The binder covered a surface of the Micromonospora immunity protein Imm1 made mostly of strands and loops, where a patch of aromatic and aliphatic side chains lay among acidic and basic ones.

Target sequence: MALTSDILERDAMERHAATEFRFLVTDAGASVAREPDASRTVLAYLMAEAFVEVELDWQEGAVFVLVARAVDGGRPGGYYVDHRGRKVRWHLVRAVDHSSRPGAADVAADLRRVTRGSGRDAMVGQIDALAAALRQVLPELPTLVQQLNRTRSAMPGARVA

Starting design, a minibinder of 63 residues: MKIRFFPNKIEVTTDQGYLFKFIKFEKDYTALVYREGDLLHIVRGKELSEVVDWVKKNVLGIN

Structure prediction before any mutation:
Amino acid sequence: MALTSDILERDAMERHAATEFRFLVTDAGASVAREPDASRTVLAYLMAEAFVEVELDWQEGAVFVLVARAVDGGRPGGYYVDHRGRKVRWHLVRAVDHSSRPGAADVAADLRRVTRGSGRDAMVGQIDALAAALRQVLPELPTLVQQLNRTRSAMPGARVA
Amino acid sequence: MKIRFFPNKIEVTTDQGYLFKFIKFEKDYTALVYREGDLLHIVRGKELSEVVDWVKKNVLGIN
């Protein structure tokens, strides 16, 4: 009974995420792949110049959105870094931090606030907020990620925040 | 520094307000790096040592 209920809740959450992020498919031409795991489901969206992963982490009770540039029409290789040890996937809030759009700072602050929670109810709110934020920055996204890629995030602790 | 062990996760809390979560998944590991409640980094690696080493080098400045 409890296992069946958990499966139904995860399925409903995945459908909610797919619905809220559908604009990547309809407006940006993304192809989507669903990558399930016992503790996590990833919805992976590949666009011409951008790659977005929506991670539903069932263990943490949290939703994470990672953004990257597409590489030769595909997802970036490796796990998190390129062949030179530089980070190539970024949490969405970092991309929003680099946006010059009016209101971007308020959006980033709201994302930080919303992503502090955990649990199934928190995940619903996180999906909604992350999708809304991504929609706002989507036209800039490849540029924002390229700017992030030029930062020195792979450098040891000299500029630890 | 406090270290807490769970079946599929290790949590590390530092005196400087960092919280690291090293999480085992079926095919990879994830490090989540928080500072005072804010998520700063998400890093995946094939082996636990890869994500731990990344955090040591890039967040703590330890080689």

All structures and binding outcomes here were computed, not measured. At the start, the binder's fifth strand laid L39 and I42 against the target's F64 and H91, and V43 and R44 against its Y80. The binder's K9, K21 and I23 gathered around the target's E60. Each mutant was compared with the template, meaning the best design up to that point.

There was reason to expect that W54D made binding much weaker. W54, in the binder's helix, had rested against the target's K87, and with aspartate there the binder could not be placed reliably. A short, charged side chain may have been unable to replace the broad ring, either against the target or within the binder's own fold.

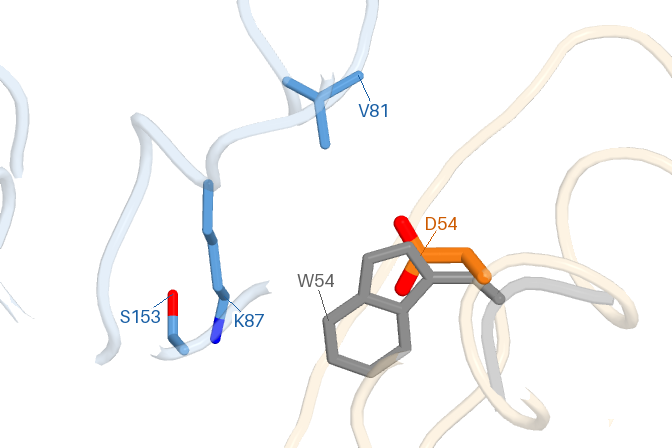
W54D overlaid on the template's pose near the target's V81 and K87, with the old side chain gray, the new one orange and target residues blue. Dashes in these pictures mark polar contacts in a single prediction; the discussion ignores those that don't recur across predictions.

With F25D+R35S+R44Y, modelled binding dropped sharply. The binder's loop residue F25 had lain against the target's D37, S39 and R40, while its R44 had formed salt bridges to the target's E53 and E55. R35, on the binder's fourth strand, had made no lasting contact. The mutant had no dependable pose, and the loss could not be assigned to any one substitution.

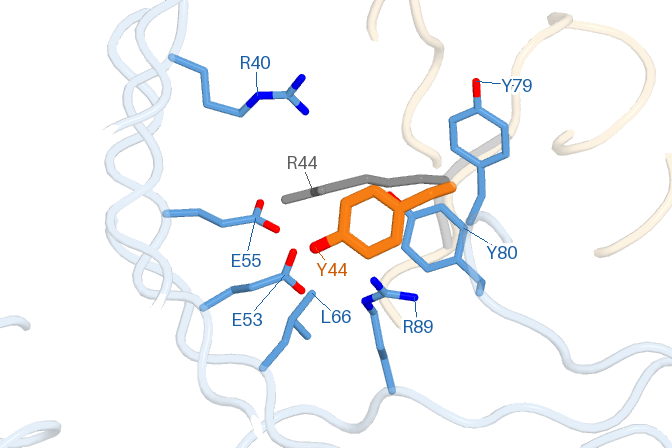
R44Y overlaid on the template's pose, with the target's E53, E55, Y79 and Y80.

The predicted effect of D38T+R44Y+N58V on binding was strongly unfavorable. Along with the salt bridges of binder R44, this mutant gave up the one between fifth-strand D38 and the target's R116. N58, in the binder's helix, had only grazed the target. Again no reliable pose emerged. R44Y was a suspect because two poor mutants shared it, but it was never tested alone.

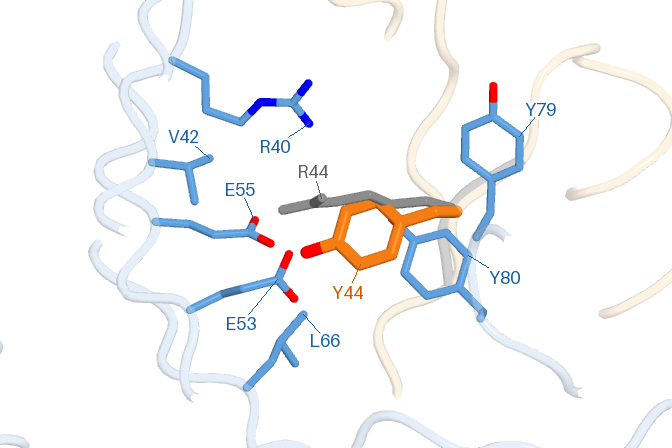
R44Y overlaid on the template's pose, among the target's R40, E53, E55 and Y80.

F25Y was expected to strengthen binding, and this mutant became the template. The ring stayed against the target's S39 and R40, left D37, and reached D57 and Q59, forming a hydrogen bond to D57. A hydroxyl plausibly suited this polar edge of the site, although the comparison did not establish that the hydrogen bond itself caused the gain.

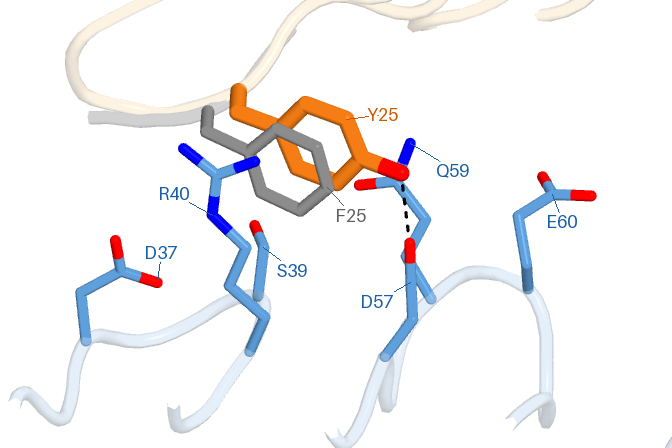
F25Y beside the target's S39, R40, D57 and Q59.

When K2E+F20L+Y25F was tried, predicted binding fell. Returning to phenylalanine removed the hydrogen bond to the target's D57, while binder E26 regained a backbone hydrogen bond to target D37. Binder positions 2 and 20, on the first and third strands, had no regular target contact before or after. They could still have acted through the fold, so the lost hydroxyl was only one candidate cause.

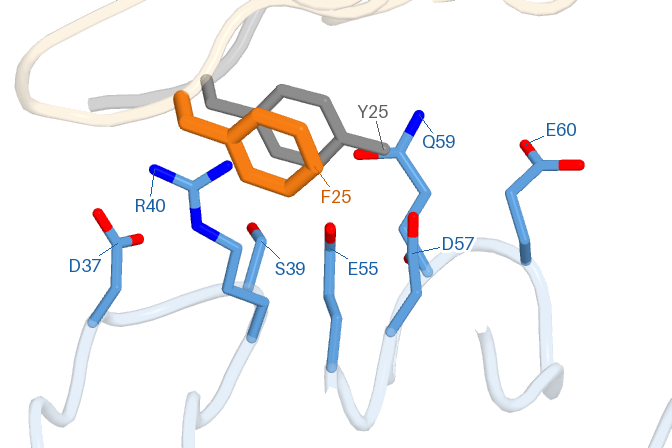
Y25F with the target's D37, S39, R40 and D57.

For I23K, the computed effect on binding was strongly unfavorable. On the binder's third strand, isoleucine had leaned on the target's E60. Lysine kept that contact, added a salt bridge to E60 and touched the target's Q59, so the contacts did not explain the loss. Perhaps another charge offered little where the binder's K9 and K21 already paired with that glutamate, while a good strand-forming residue was lost.

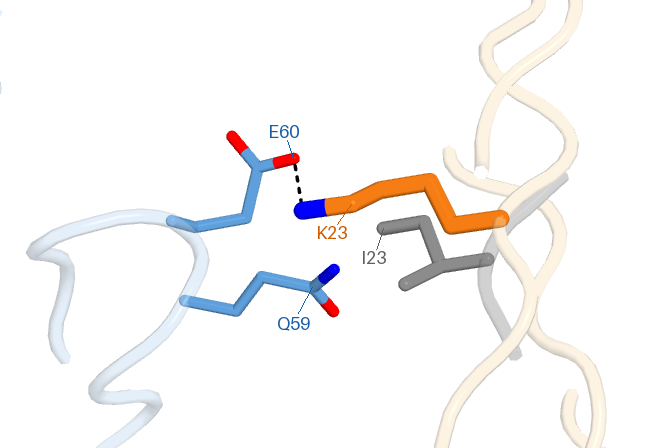
I23K next to the target's Q59 and E60.

There was reason to expect that H41Y made binding neither stronger nor weaker, and it was not kept. In the template, this fifth-strand histidine lay against the target's M155, whereas tyrosine only brushed the target's K87, R94 and V160. The histidine's contact therefore seemed to contribute little.

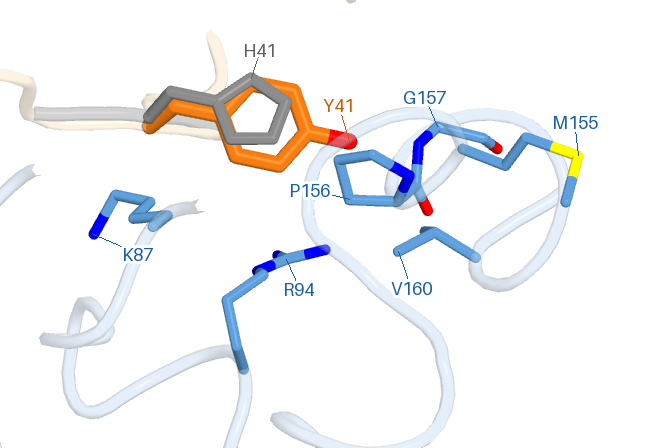
H41Y among the target's K87, R94, M155 and V160.

With Y25S, modelled binding held steady, and the template kept its tyrosine. Serine made only glancing contact with the target's S39, R40 and Q59 and had no hydrogen bond to D57. Neither the ring nor that bond appeared essential. What serine shared with tyrosine was a hydroxyl, so polarity may have counted for more than size in this loop.

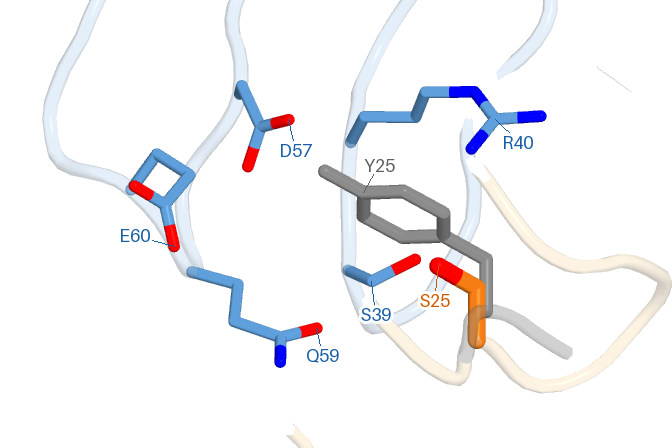
Y25S near the target's S39, R40, D57 and Q59.

The predicted net effect of I23R+E26Y+E36N was null, leaving the template unchanged. Binder R23 formed a salt bridge with the target's E60 as binder K9 lost its own, which suggested an exchange of partners. Binder Y26 removed a negative charge near the target's D37 and made a backbone hydrogen bond to its S39. Binder loop position 36 still only skimmed the target's R116. Gains and losses may have cancelled.

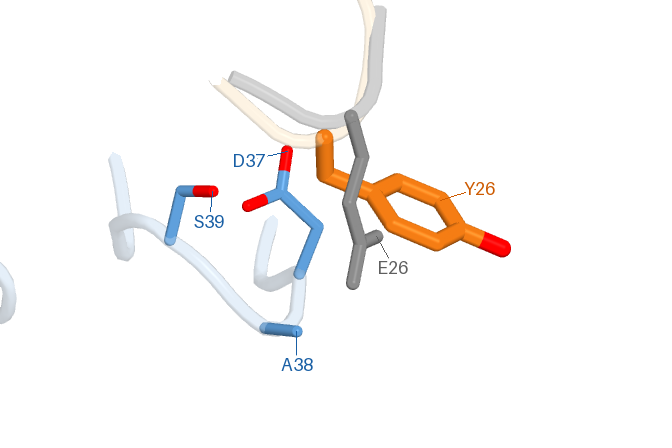
E26Y beside the target's D37, A38 and S39.

I23K+Y25F+I42H was expected to weaken binding. Binder K23 paired with the target's D57 and E60, while F25 could no longer hydrogen bond to D57. On the fifth strand, H42 stayed against the target's F64 and L66 and gained a hydrogen bond to E55, but lacked isoleucine's backbone hydrogen bond to target K87. A polar ring may have suited that hydrophobic patch poorly. However, the combination lost less than I23K alone, so histidine's own effect remained unclear.

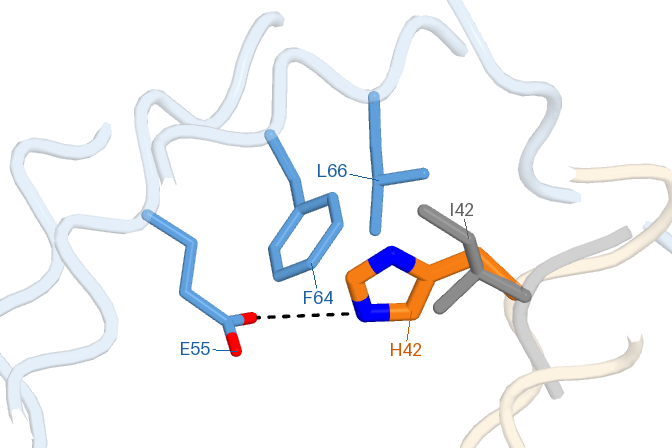
I42H with the target's E55, F64 and L66.

When G45M was tried, predicted binding rose, and the substitution was carried forward. Glycine, at the end of the binder's fifth strand, had scarcely reached the target's Y79, whereas methionine settled against V81. Nearby, binder V43 gained contact with target K87, and binder R44 gained contact with target R40 and a backbone-to-backbone hydrogen bond with Y80. The benefit probably combined new nonpolar contact with a better-seated strand, since glycine tends to leave strands flexible.

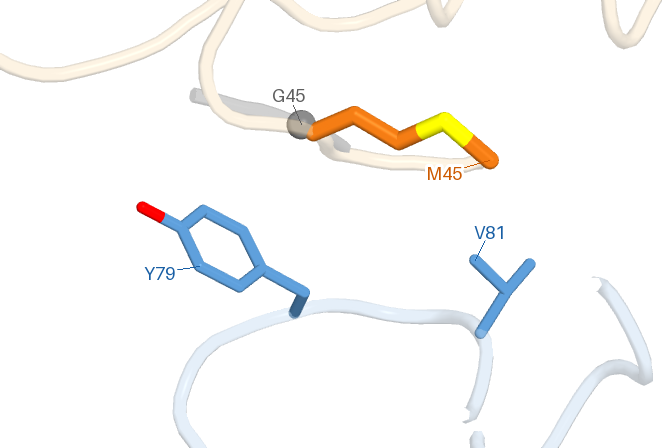
G45M beside the target's Y79 and V81.

For R44Q, the computed effect on binding was null, and arginine stayed. Glutamine preserved both the packing and the backbone hydrogen bond with the target's Y80. It relieved the like-charge approach to target R40 but gave up packing there, and binder V43 lost touch with target K87. In this template, the backbone pairing seemed to matter more than the positive charge.

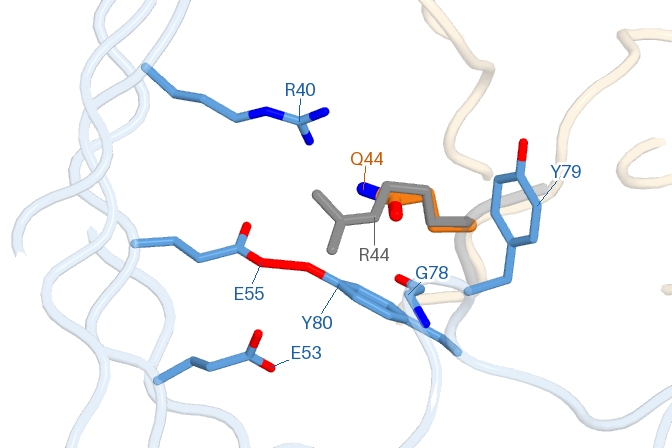
R44Q with the target's R40, E55, Y79 and Y80.

There was reason to expect that I42F+V43I+I62E made binding stronger, and all three entered the template. Binder F42 met the same target residues as isoleucine had, F64, L66 and Y80, but with a larger, aromatic surface. Binder I43 kept the target's K87 and also reached V81. Binder loop position 62 had no lasting contact in either form. Fuller hydrophobic packing along the fifth strand was the likeliest explanation, though no substitution was isolated.

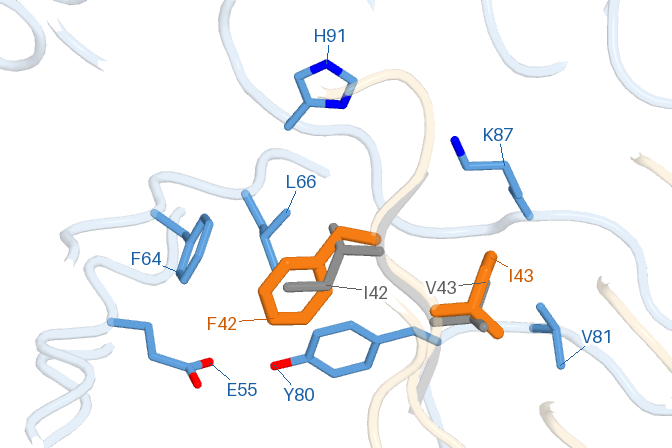
I42F+V43I among the target's F64, L66, Y80, V81 and K87.

With Y25F alone on this template, modelled binding held steady, and tyrosine was retained. The hydrogen bond to the target's D57 disappeared, as did binder K24's backbone hydrogen bond to target Q59. In exchange, binder E26 bonded to the backbone of target A38, and binder F42 reached target E55. Tyrosine's earlier advantage apparently depended on the rest of the interface.

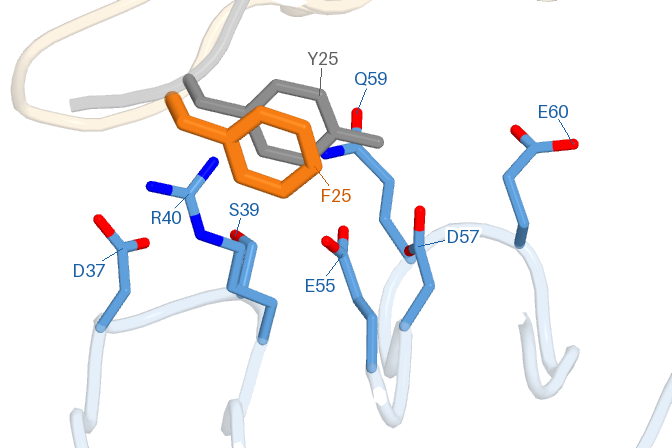
Y25F near the target's D37, R40, D57 and Q59.

The predicted effect of Y34L on binding was unfavorable. On the binder's fourth strand, tyrosine had lightly touched the target's F64, and leucine made no consistent contact. A new salt bridge between binder D38 and target R94 did not make up the difference. So faint a contact hardly explained the loss, and the ring may also have supported the neighboring fifth strand.

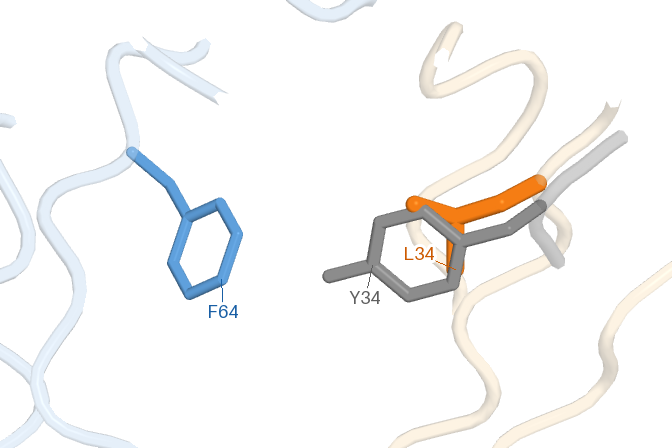
Y34L beside the target's F64.

N8Q+M45W+K46F was expected to make binding much weaker. Binder loop position 8 still only grazed the target's Q59. Binder W45 kept the target's V81 and added Y79, which binder F46 also touched, as lysine had. These contacts gave no clear cause. Two bulky adjacent rings might have strained the end of the strand, but their effects were not separated.

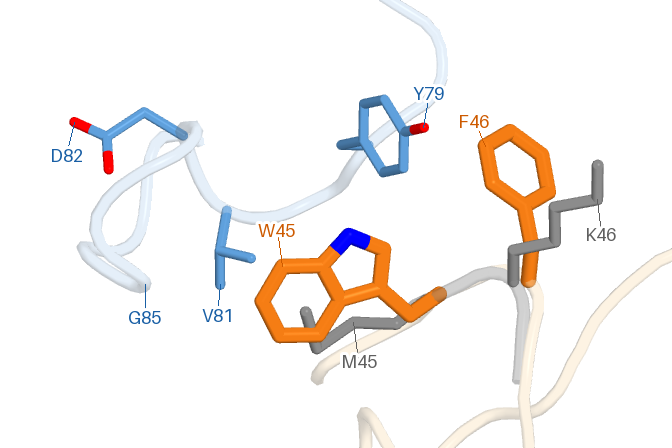
M45W+K46F with the target's Y79 and V81.

The best design overall carried F25Y+I42F+V43I+G45M+I62E. It had a confidently modelled interface and was predicted to bind far better than the starting design.

Final sequence: MKIRFFPNKIEVTTDQGYLFKFIKYEKDYTALVYREGDLLHFIRMKELSEVVDWVKKNVLGEN

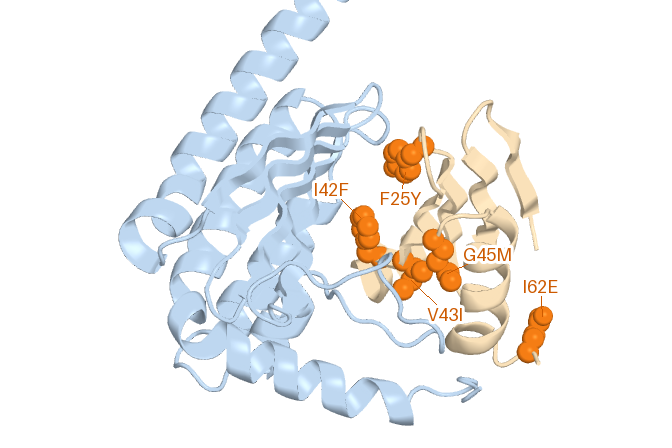
The whole final complex, with the target pale blue, the binder pale orange and the side chains that differ from the start as orange spheres.

The predictions favored a binder whose fifth strand paired with the backbone of the target's Y80 and covered the nonpolar surface around it. That meant leucine at binder position 39 and a large hydrophobic residue at 42 over the target's F64 region, with isoleucine at 43 and methionine at 45 against its V81. Binder position 44 accepted arginine or glutamine, while W54 and Y34 were best retained. Around this core, the best design kept salt bridges from binder K9 and K21 to target E60, from binder D28 to target R40, and from binder D38 to target R116. Binder positions 25 and 41 were more tolerant, with tyrosine a sound choice at 25.

The predictions disfavored aspartate at binder position 54, leucine at 34 and lysine at 23, even though that lysine added a salt bridge. Tyrosine at 44 and paired aromatics at 45 and 46 also deserved caution, although they were seen only alongside other substitutions.